# Mutating a minibinder against a NUMOD4 protein

The starting design is an 89-residue minibinder that rests its first and fourth helices against a NUMOD4 motif-containing protein from Microbacterium.

Target: MTEWRPIPGYEGLYDVSDFGRIRNARATQGRPAGYVLTTPVNQSTGCAVVRLYGPGGGKTLAVHRLVARAFHGEPPTEGATVKHLNDIKADNRADNLAWKETSR

Starting design: NEKKELKKILKEYKAGKKEVQYYYNKLVRGGKITEKEIKKLERQVKKFKKLLQTKPAKKNKYLFYELQFLRIAYAQNVEEAKEAFKKSQ

Folding the sequences together gives this model.
Amino acid sequence: MTEWRPIPGYEGLYDVSDFGRIRNARATQGRPAGYVLTTPVNQSTGCAVVRLYGPGGGKTLAVHRLVARAFHGEPPTEGATVKHLNDIKADNRADNLAWKETSR
Amino acid sequence: NEKKELKKILKEYKAGKKEVQYYYNKLVRGGKITEKEIKKLERQVKKFKKLLQTKPAKKNKYLFYELQFLRIAYAQNVEEAKEAFKKSQ
Repeated sequence: MTEWRPIPGYEGLYDVSDFGRIRNARATQGRPAGYVLTTPVNQSTGCAVVRLYGPGGGKTLAVHRLVARAFHGEPPTEGATVKHLNDIKADNRADNLAWKETSR
Repeated sequence: NEKKELKKILKEYKAGKKEVQYYYNKLVRGGKITEKEIKKLERQVKKFKKLLQTKPAKKNKYLFYELQFLRIAYAQNVEEAKEAFKKSQ
């Protein structure tokens, strides 16, 4: 079953699913609540991105980071990156994502 | 040749993006999904798996990424459609 969670920092505005879909959490101009946003590919990185509008205006954010934050908590360190466990950048399921572990 | 194959792939990609979005929205709104539609979506997963094996897809990493995203999106539609179909029984 698909699980939706609020995107941290965008509570009440946008949700993210455990499959990596992004939706409006409330109705916006011309679009209903639950509307799924397109997530185009960043040509440089090969990763899905999405533009979200919050109190500070519009920001372009990496989908895999939003999924990881919603389902695995905030990054363990500043600058931590997300690993796709099966090496498929298109596969943004929460169970395919992990914060990159920094060993000591 | 590769140019004709690329044009065909891009046409399939464009149509697939619209179809994936259509079925996602239908499922979110509680729309009825038939077994026939599920089988169609399963065929789309196989189609995009096959397109990933083509020379244009292997040669151009950006095209590869776009097709891979679409294959995964269709796979998600299939899983969600199967769940919706089961609940409607």

Helix 1 meets target strand residues R21 and V36. Helix 4 lies mostly along target loops, from V41 and Q43 past A90 to F19 and the N-terminus. All structures and binding outcomes here are computed predictions, not measurements. Every mutation is in the binder, and each trial starts from, and is compared with, the best design so far.

## Trial 1: N25P and E80D

N25 in helix 1 grazes target V36. E80 in helix 4 hydrogen-bonds to target T2 and forms a salt bridge with target R21. How would N25P with E80D change engagement with the target?

Result: Predicted engagement weakens, and no reliable pose emerges. Proline may disturb the helix, and the shorter aspartate may fall short of its partners.

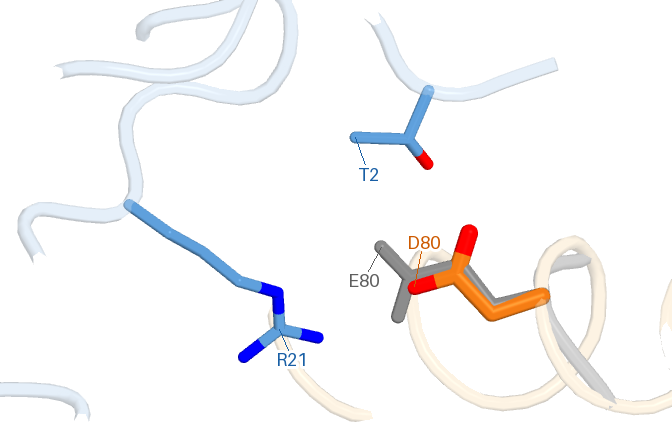
E80D is overlaid on the earlier design's pose, with the old side chain gray, the new one orange and target T2 and R21 blue. The close-ups each come from a single predicted structure, whose polar contacts are dashed; the text counts only contacts that most of the models share.

## Trial 2: Y24I and F69Y

Y24 in helix 1 lies against target R21 and V36, and F69 in helix 4 against target V41, A48 and A90. Do Y24I and F69Y affect binding?

Result: They seem to: predicted binding improves, and both are kept. I24 retains the same partners, while Y69 hydrogen-bonds to target T39 and still touches V41 and A90. The hydroxyl plausibly adds a polar anchor to the ring's packing, though either mutation could be responsible.

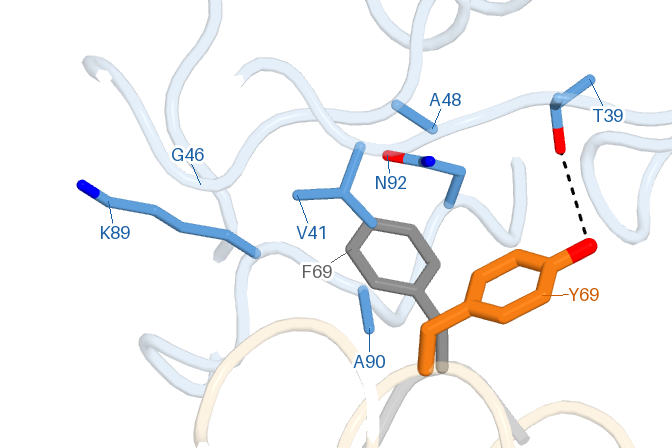
F69Y is shown among target T39, V41, A48 and A90.

## Trial 3: Q21E and E80G

Binder Q21, in helix 1, hydrogen-bonds to the backbone of target V36. E80 contacts target T2, F19 and R21. Does Q21E with E80G strengthen binding?

Result: No, predicted binding gets weaker, and the binder's placement is uncertain. Glutamate cannot donate a hydrogen bond as glutamine does, while glycine forfeits the salt bridge and may loosen the helix. Either could explain the loss.

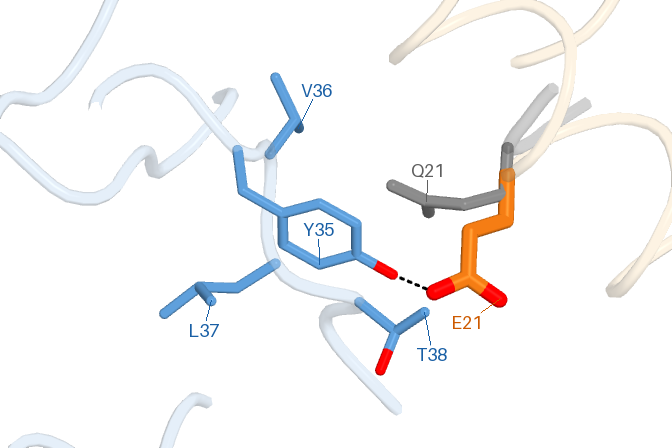
Q21E appears beside target Y35, V36, L37 and T38.

## Trial 4: I24E and Y69V

I24 touches target R21 and V36, while Y69 bonds to target T39 and rests on V41 and A90. Does I24E with Y69V favour or disfavour binding?

Result: It strongly disfavours predicted binding, leaving no trustworthy pose. Glutamate probably suits the nonpolar target V36 poorly, and valine lacks tyrosine's reach and hydroxyl.

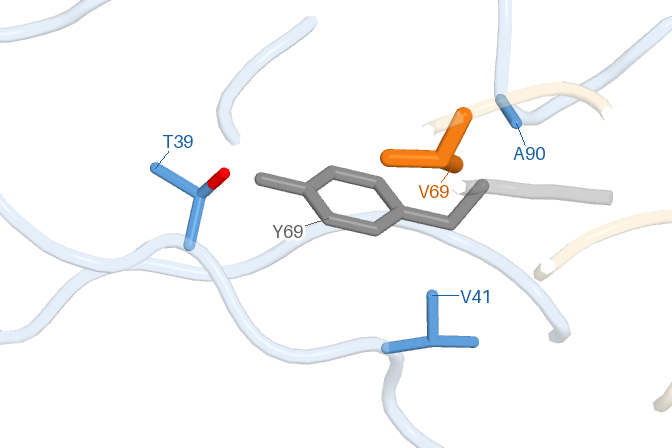
Y69V is shown with target T39, V41 and A90.

## Trial 5: I24Q and Y65E

I24 sits against target R21 and V36, and Y65 in helix 4 covers target G46. How would I24Q with Y65E change engagement?

Result: Modelled engagement weakens greatly, with no dependable placement. Glycine leaves backbone exposed for a flat ring to cover, so losing that ring may be costly, as may making position 24 polar.

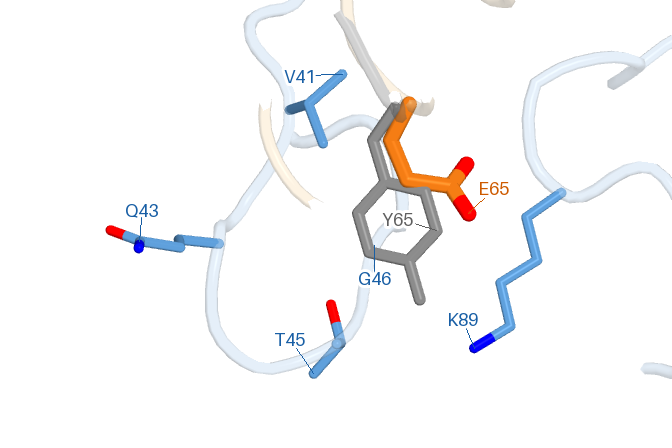
Y65E appears near target Q43, T45 and G46.

## Trial 6: Y62K

Y62 in helix 4 leans on target Q43. Does Y62K affect binding?

Result: It doesn't appear to in the prediction, and it is not kept. K62 still touches target Q43, which gains a hydrogen bond from binder E66, while binder N25 leaves target Y35. Lysine's long chain seems an adequate substitute for the ring.

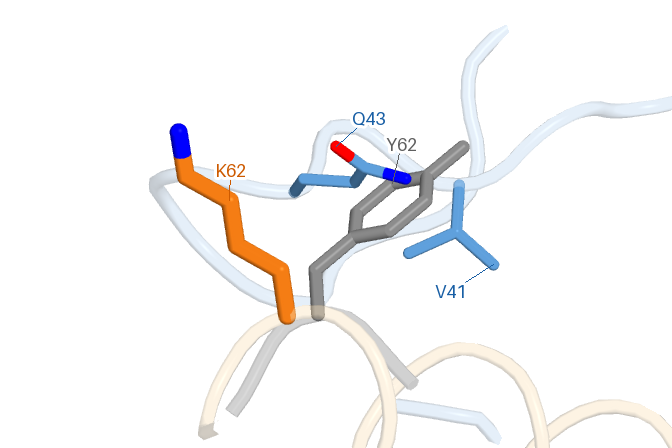
Y62K is shown with target V41 and Q43.

## Trial 7: Q21M and K61E

Q21 bonds to the backbone of target V36, whereas K61 in helix 4 has no lasting target contact. Does Q21M with K61E strengthen binding?

Result: No, computed binding gets weaker. M21 rests on target V36 and T38 without the hydrogen bond. Binder N25 gains packing with target V36, and binder Q76 a bond to target R21. These mixed changes do not clearly explain the loss, and the charge reversal at 61 may contribute.

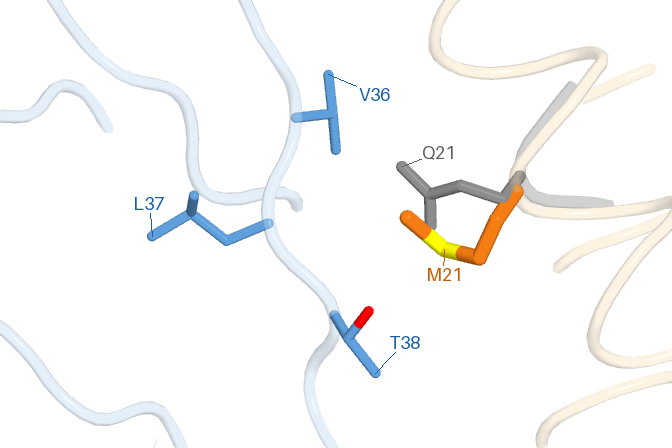
Q21M appears beside target V36, L37 and T38.

## Trial 8: Y69I and E80Q

Y69 contacts target T39, V41 and A90. E80 pairs with target R21 and also meets T2 and F19. Does Y69I with E80Q favour or disfavour binding?

Result: It heavily disfavours modelled binding, and the pose becomes unreliable. The ring, its hydroxyl and the charge facing target R21 disappear together, so their likely costs cannot be separated.

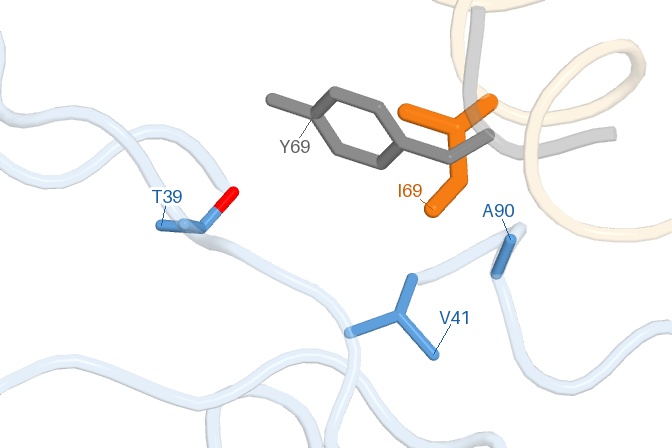
Y69I is shown with target T39, V41 and A90.

## Trial 9: Q76L

Q76 in helix 4 lies against target F19. How would Q76L change engagement?

Result: Predicted engagement strengthens greatly, and Q76L is carried forward. L76 nestles against target F19 and R93, probably because leucine suits an aromatic ring and arginine's hydrocarbon stem better than an amide does. Helix 1 gains too: N25 packs against target V36, V28 meets target W4, and R29 bonds to the backbone of target A33.

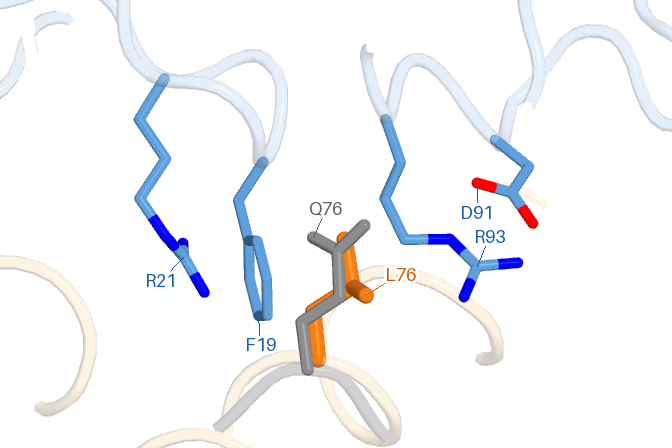
Q76L appears among target F19, R21, D91 and R93.

## Trial 10: A73N

A73 in helix 4 makes no consistent contact with the target. Does A73N affect binding?

Result: It seems to: computed binding improves, and the mutation is kept. N73 hydrogen-bonds to target R21, and binder Y65 reaches target T45. Binder Q21 and N25 lose their bonds to target V36, and I24 its packing there. An amide oxygen that reaches the arginine apparently outweighs those losses.

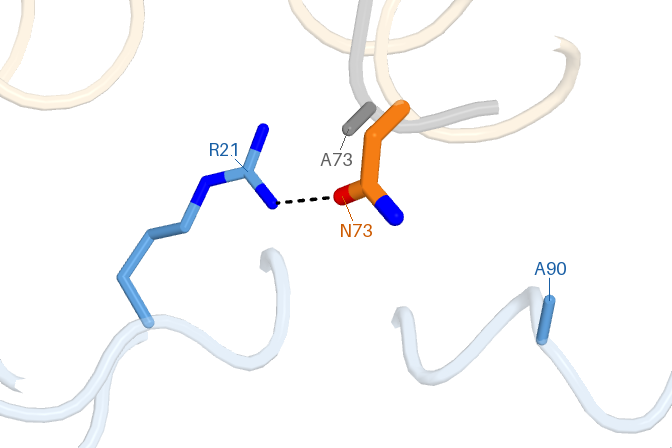
A73N is shown with target R21 and A90.

## Trial 11: Y62K and N77A

Y62 touches target Q43, and N77, also in helix 4, hydrogen-bonds to target R21. Does Y62K with N77A strengthen binding?

Result: Yes, predicted binding strengthens, and both are kept. K62 stays on target Q43, while A77 only brushes target R21. Binder Q21 and I24 regain target V36, binder N25 meets target Y35, and binder E80 loses its bond to target T2. Y62K alone is neutral in trial 6, which points toward N77A, although the background differs. With N73 serving the arginine, a smaller residue at 77 may let helix 1 settle.

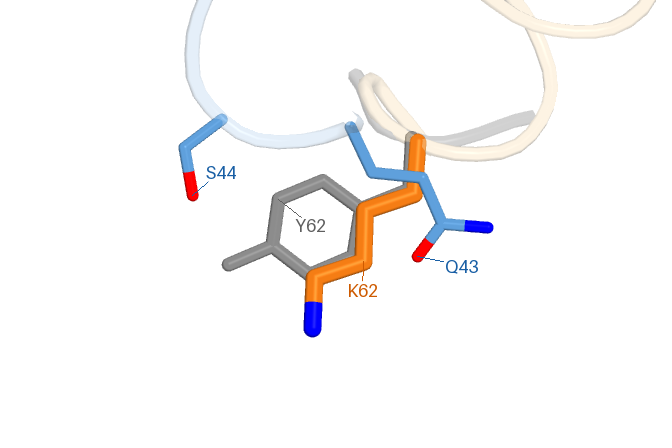
Y62K appears beside target Q43 and S44.

## Trial 12: Q21I

Q21 now touches target T38 as well as bonding to the backbone of target V36. Does Q21I favour or disfavour binding?

Result: It is predicted to do neither, so Q21 stays. I21 keeps only the contact with target T38, and binder Y69 loses its packing with target V41. The backbone hydrogen bond appears dispensable here.

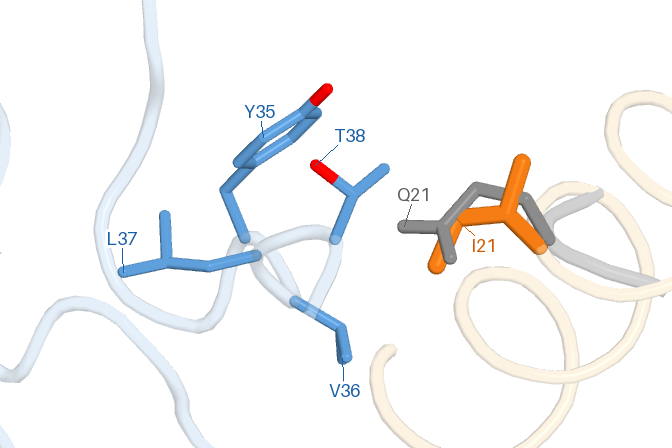
Q21I is shown with target Y35, V36, L37 and T38.

## Trial 13: Y65F

Y65 covers target Q43, T45 and G46. How would Y65F change engagement?

Result: Computed engagement is essentially unchanged, and Y65 stays. F65 covers the same residues, suggesting that the ring does the work and the hydroxyl adds little.

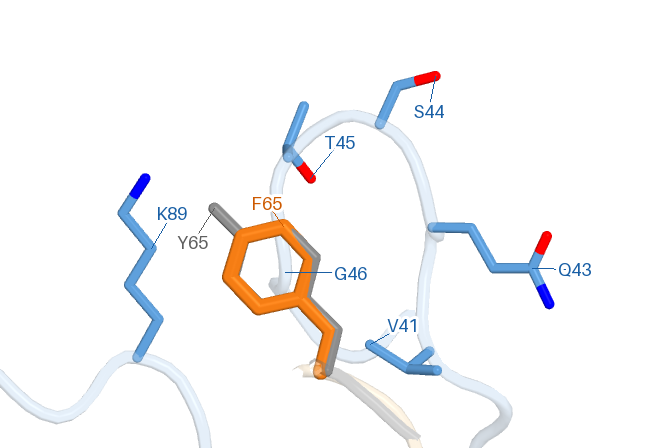
Y65F appears against target Q43, T45 and G46.

## Trial 14: E83Q and K87T

In helix 4, E83 hydrogen-bonds to target T2 and the backbone of M1 and T2. Both E83 and K87 touch target M1. Do E83Q and K87T affect binding?

Result: They don't appear to in the model, and neither is kept. Q83 rests on target M1 and F19 without those bonds, and T87 makes no stable contact. The bonds to the N-terminus may be worth little, or the new packing may compensate.

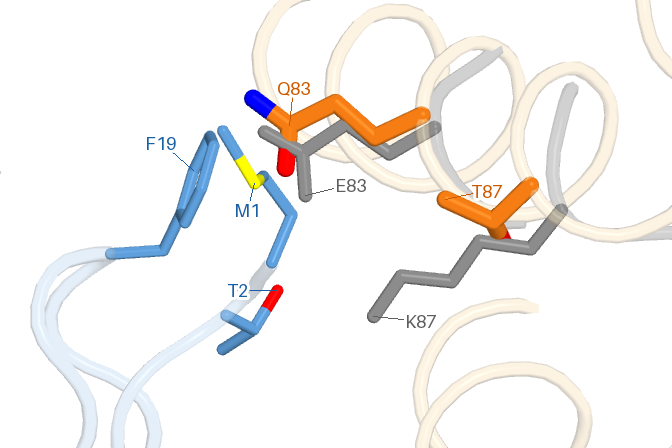
E83Q and K87T are shown with target M1, T2 and F19.

## Trial 15: R29H

R29 in helix 1 lies against target G34. Does R29H strengthen binding?

Result: No, predicted binding gets weaker. H29 keeps the packing and adds a hydrogen bond to the backbone of target G34, so the contacts do not explain the decline.

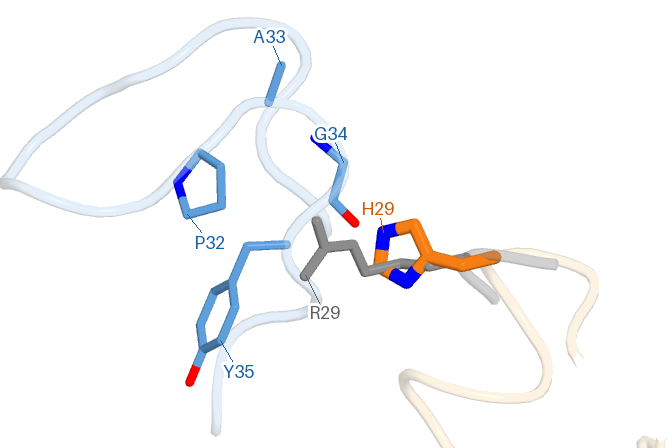
R29H appears near target P32, A33, G34 and Y35.

## Trial 16: N25D and E83Y

N25 touches target Y35 and V36, bonding to the latter's backbone. E83 bonds to target M1 and T2. Does N25D with E83Y favour or disfavour binding?

Result: It disfavours modelled binding. D25 scarcely reaches target V36, and Y83 merely rests on target M1. Binder Q21 and I24 lose their contacts with target V36, and binder R29 leaves target G34. Aspartate lacks asparagine's hydrogen-bond donor, which may unsettle helix 1, though E83Y could share the blame.

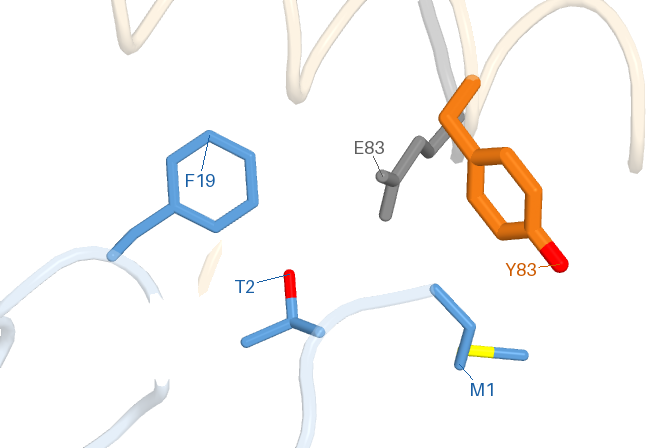
E83Y is shown with target M1, T2 and F19.

## Trial 17: L76E and E83K

L76 sits against target F19 and R93, and E83 bonds to target M1 and T2. How would L76E with E83K change engagement?

Result: Predicted engagement weakens sharply. E76 keeps both neighbours and forms salt bridges with target R21 and R93, but lies near the negative target D91. K83 only skims target M1 and F19. Repulsion and the cost of stripping water from a carboxylate may outweigh the bridges, and the lost bonds at 83 may add to the damage.

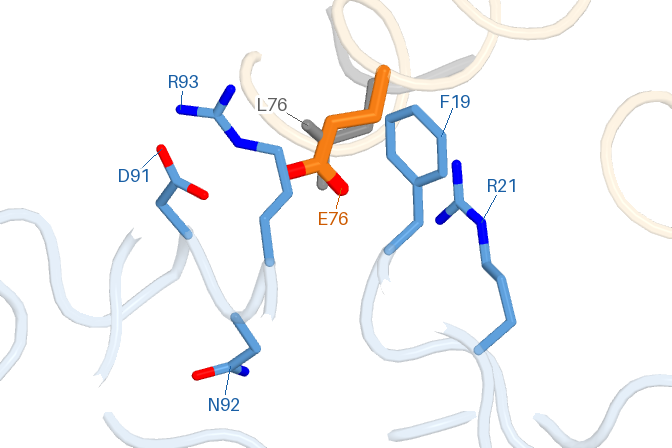
L76E appears among target F19, R21, D91 and R93.

## Trial 18: E66V

E66 in helix 4 touches target V41 and Q43 and hydrogen-bonds to the latter. Does E66V affect binding?

Result: It doesn't appear to: computed binding is similar, and E66 stays. V66 touches both residues without the bond, while binder Y69 loses its packing with target T39. Packing alone seems sufficient at 66.

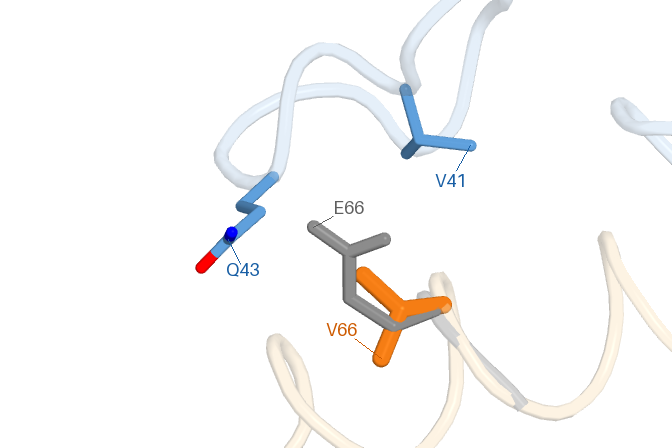
E66V is shown with target V41 and Q43.

## The final design and what the target wants

The best design comes from trial 11 and carries Y24I, Y62K, F69Y, A73N, Q76L and N77A. It is predicted to bind far better than the start, with a confidently modelled interface.

Final design: NEKKELKKILKEYKAGKKEVQYYINKLVRGGKITEKEIKKLERQVKKFKKLLQTKPAKKNKKLFYELQYLRINYALAVEEAKEAFKKSQ

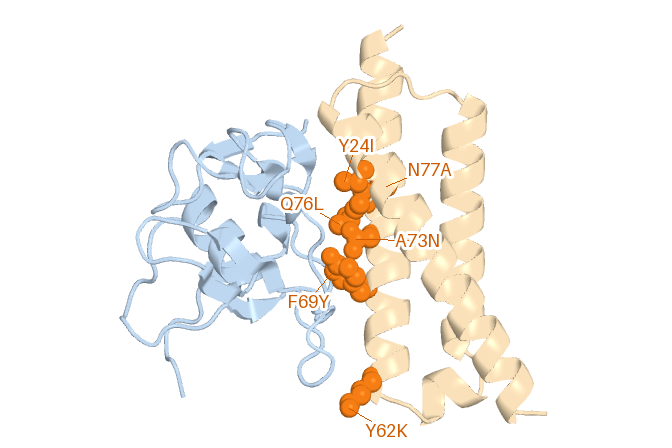
The final complex has the target pale blue, the binder pale orange and side chains that differ from the start as orange spheres.

The predictions favour nonpolar packing along helix 4, supported by well-placed polar groups. The clearest preference is for leucine at binder position 76, against target F19 and R93. Asparagine at 73 is favoured as a partner for target R21, and either tyrosine or phenylalanine serves at 65, over target G46. Paired mutations give less direct support to tyrosine at 69 by target T39, glutamate at 80 opposite target R21, and alanine at 77 once N73 is present. On helix 1, the favoured design holds target V36 with a nonpolar I24 and the amide of N25, and arginine fares better than histidine at 29.

The predictions tolerate Q21I, Y62K, E66V and the pair E83Q and K87T. They disfavour combinations that replace the rings at 65 or 69, make 24 polar, put proline or aspartate at 25, remove glutamate from 80, or bring an acid to 76 near target D91. An added hydrogen bond or salt bridge does not by itself ensure better predicted binding.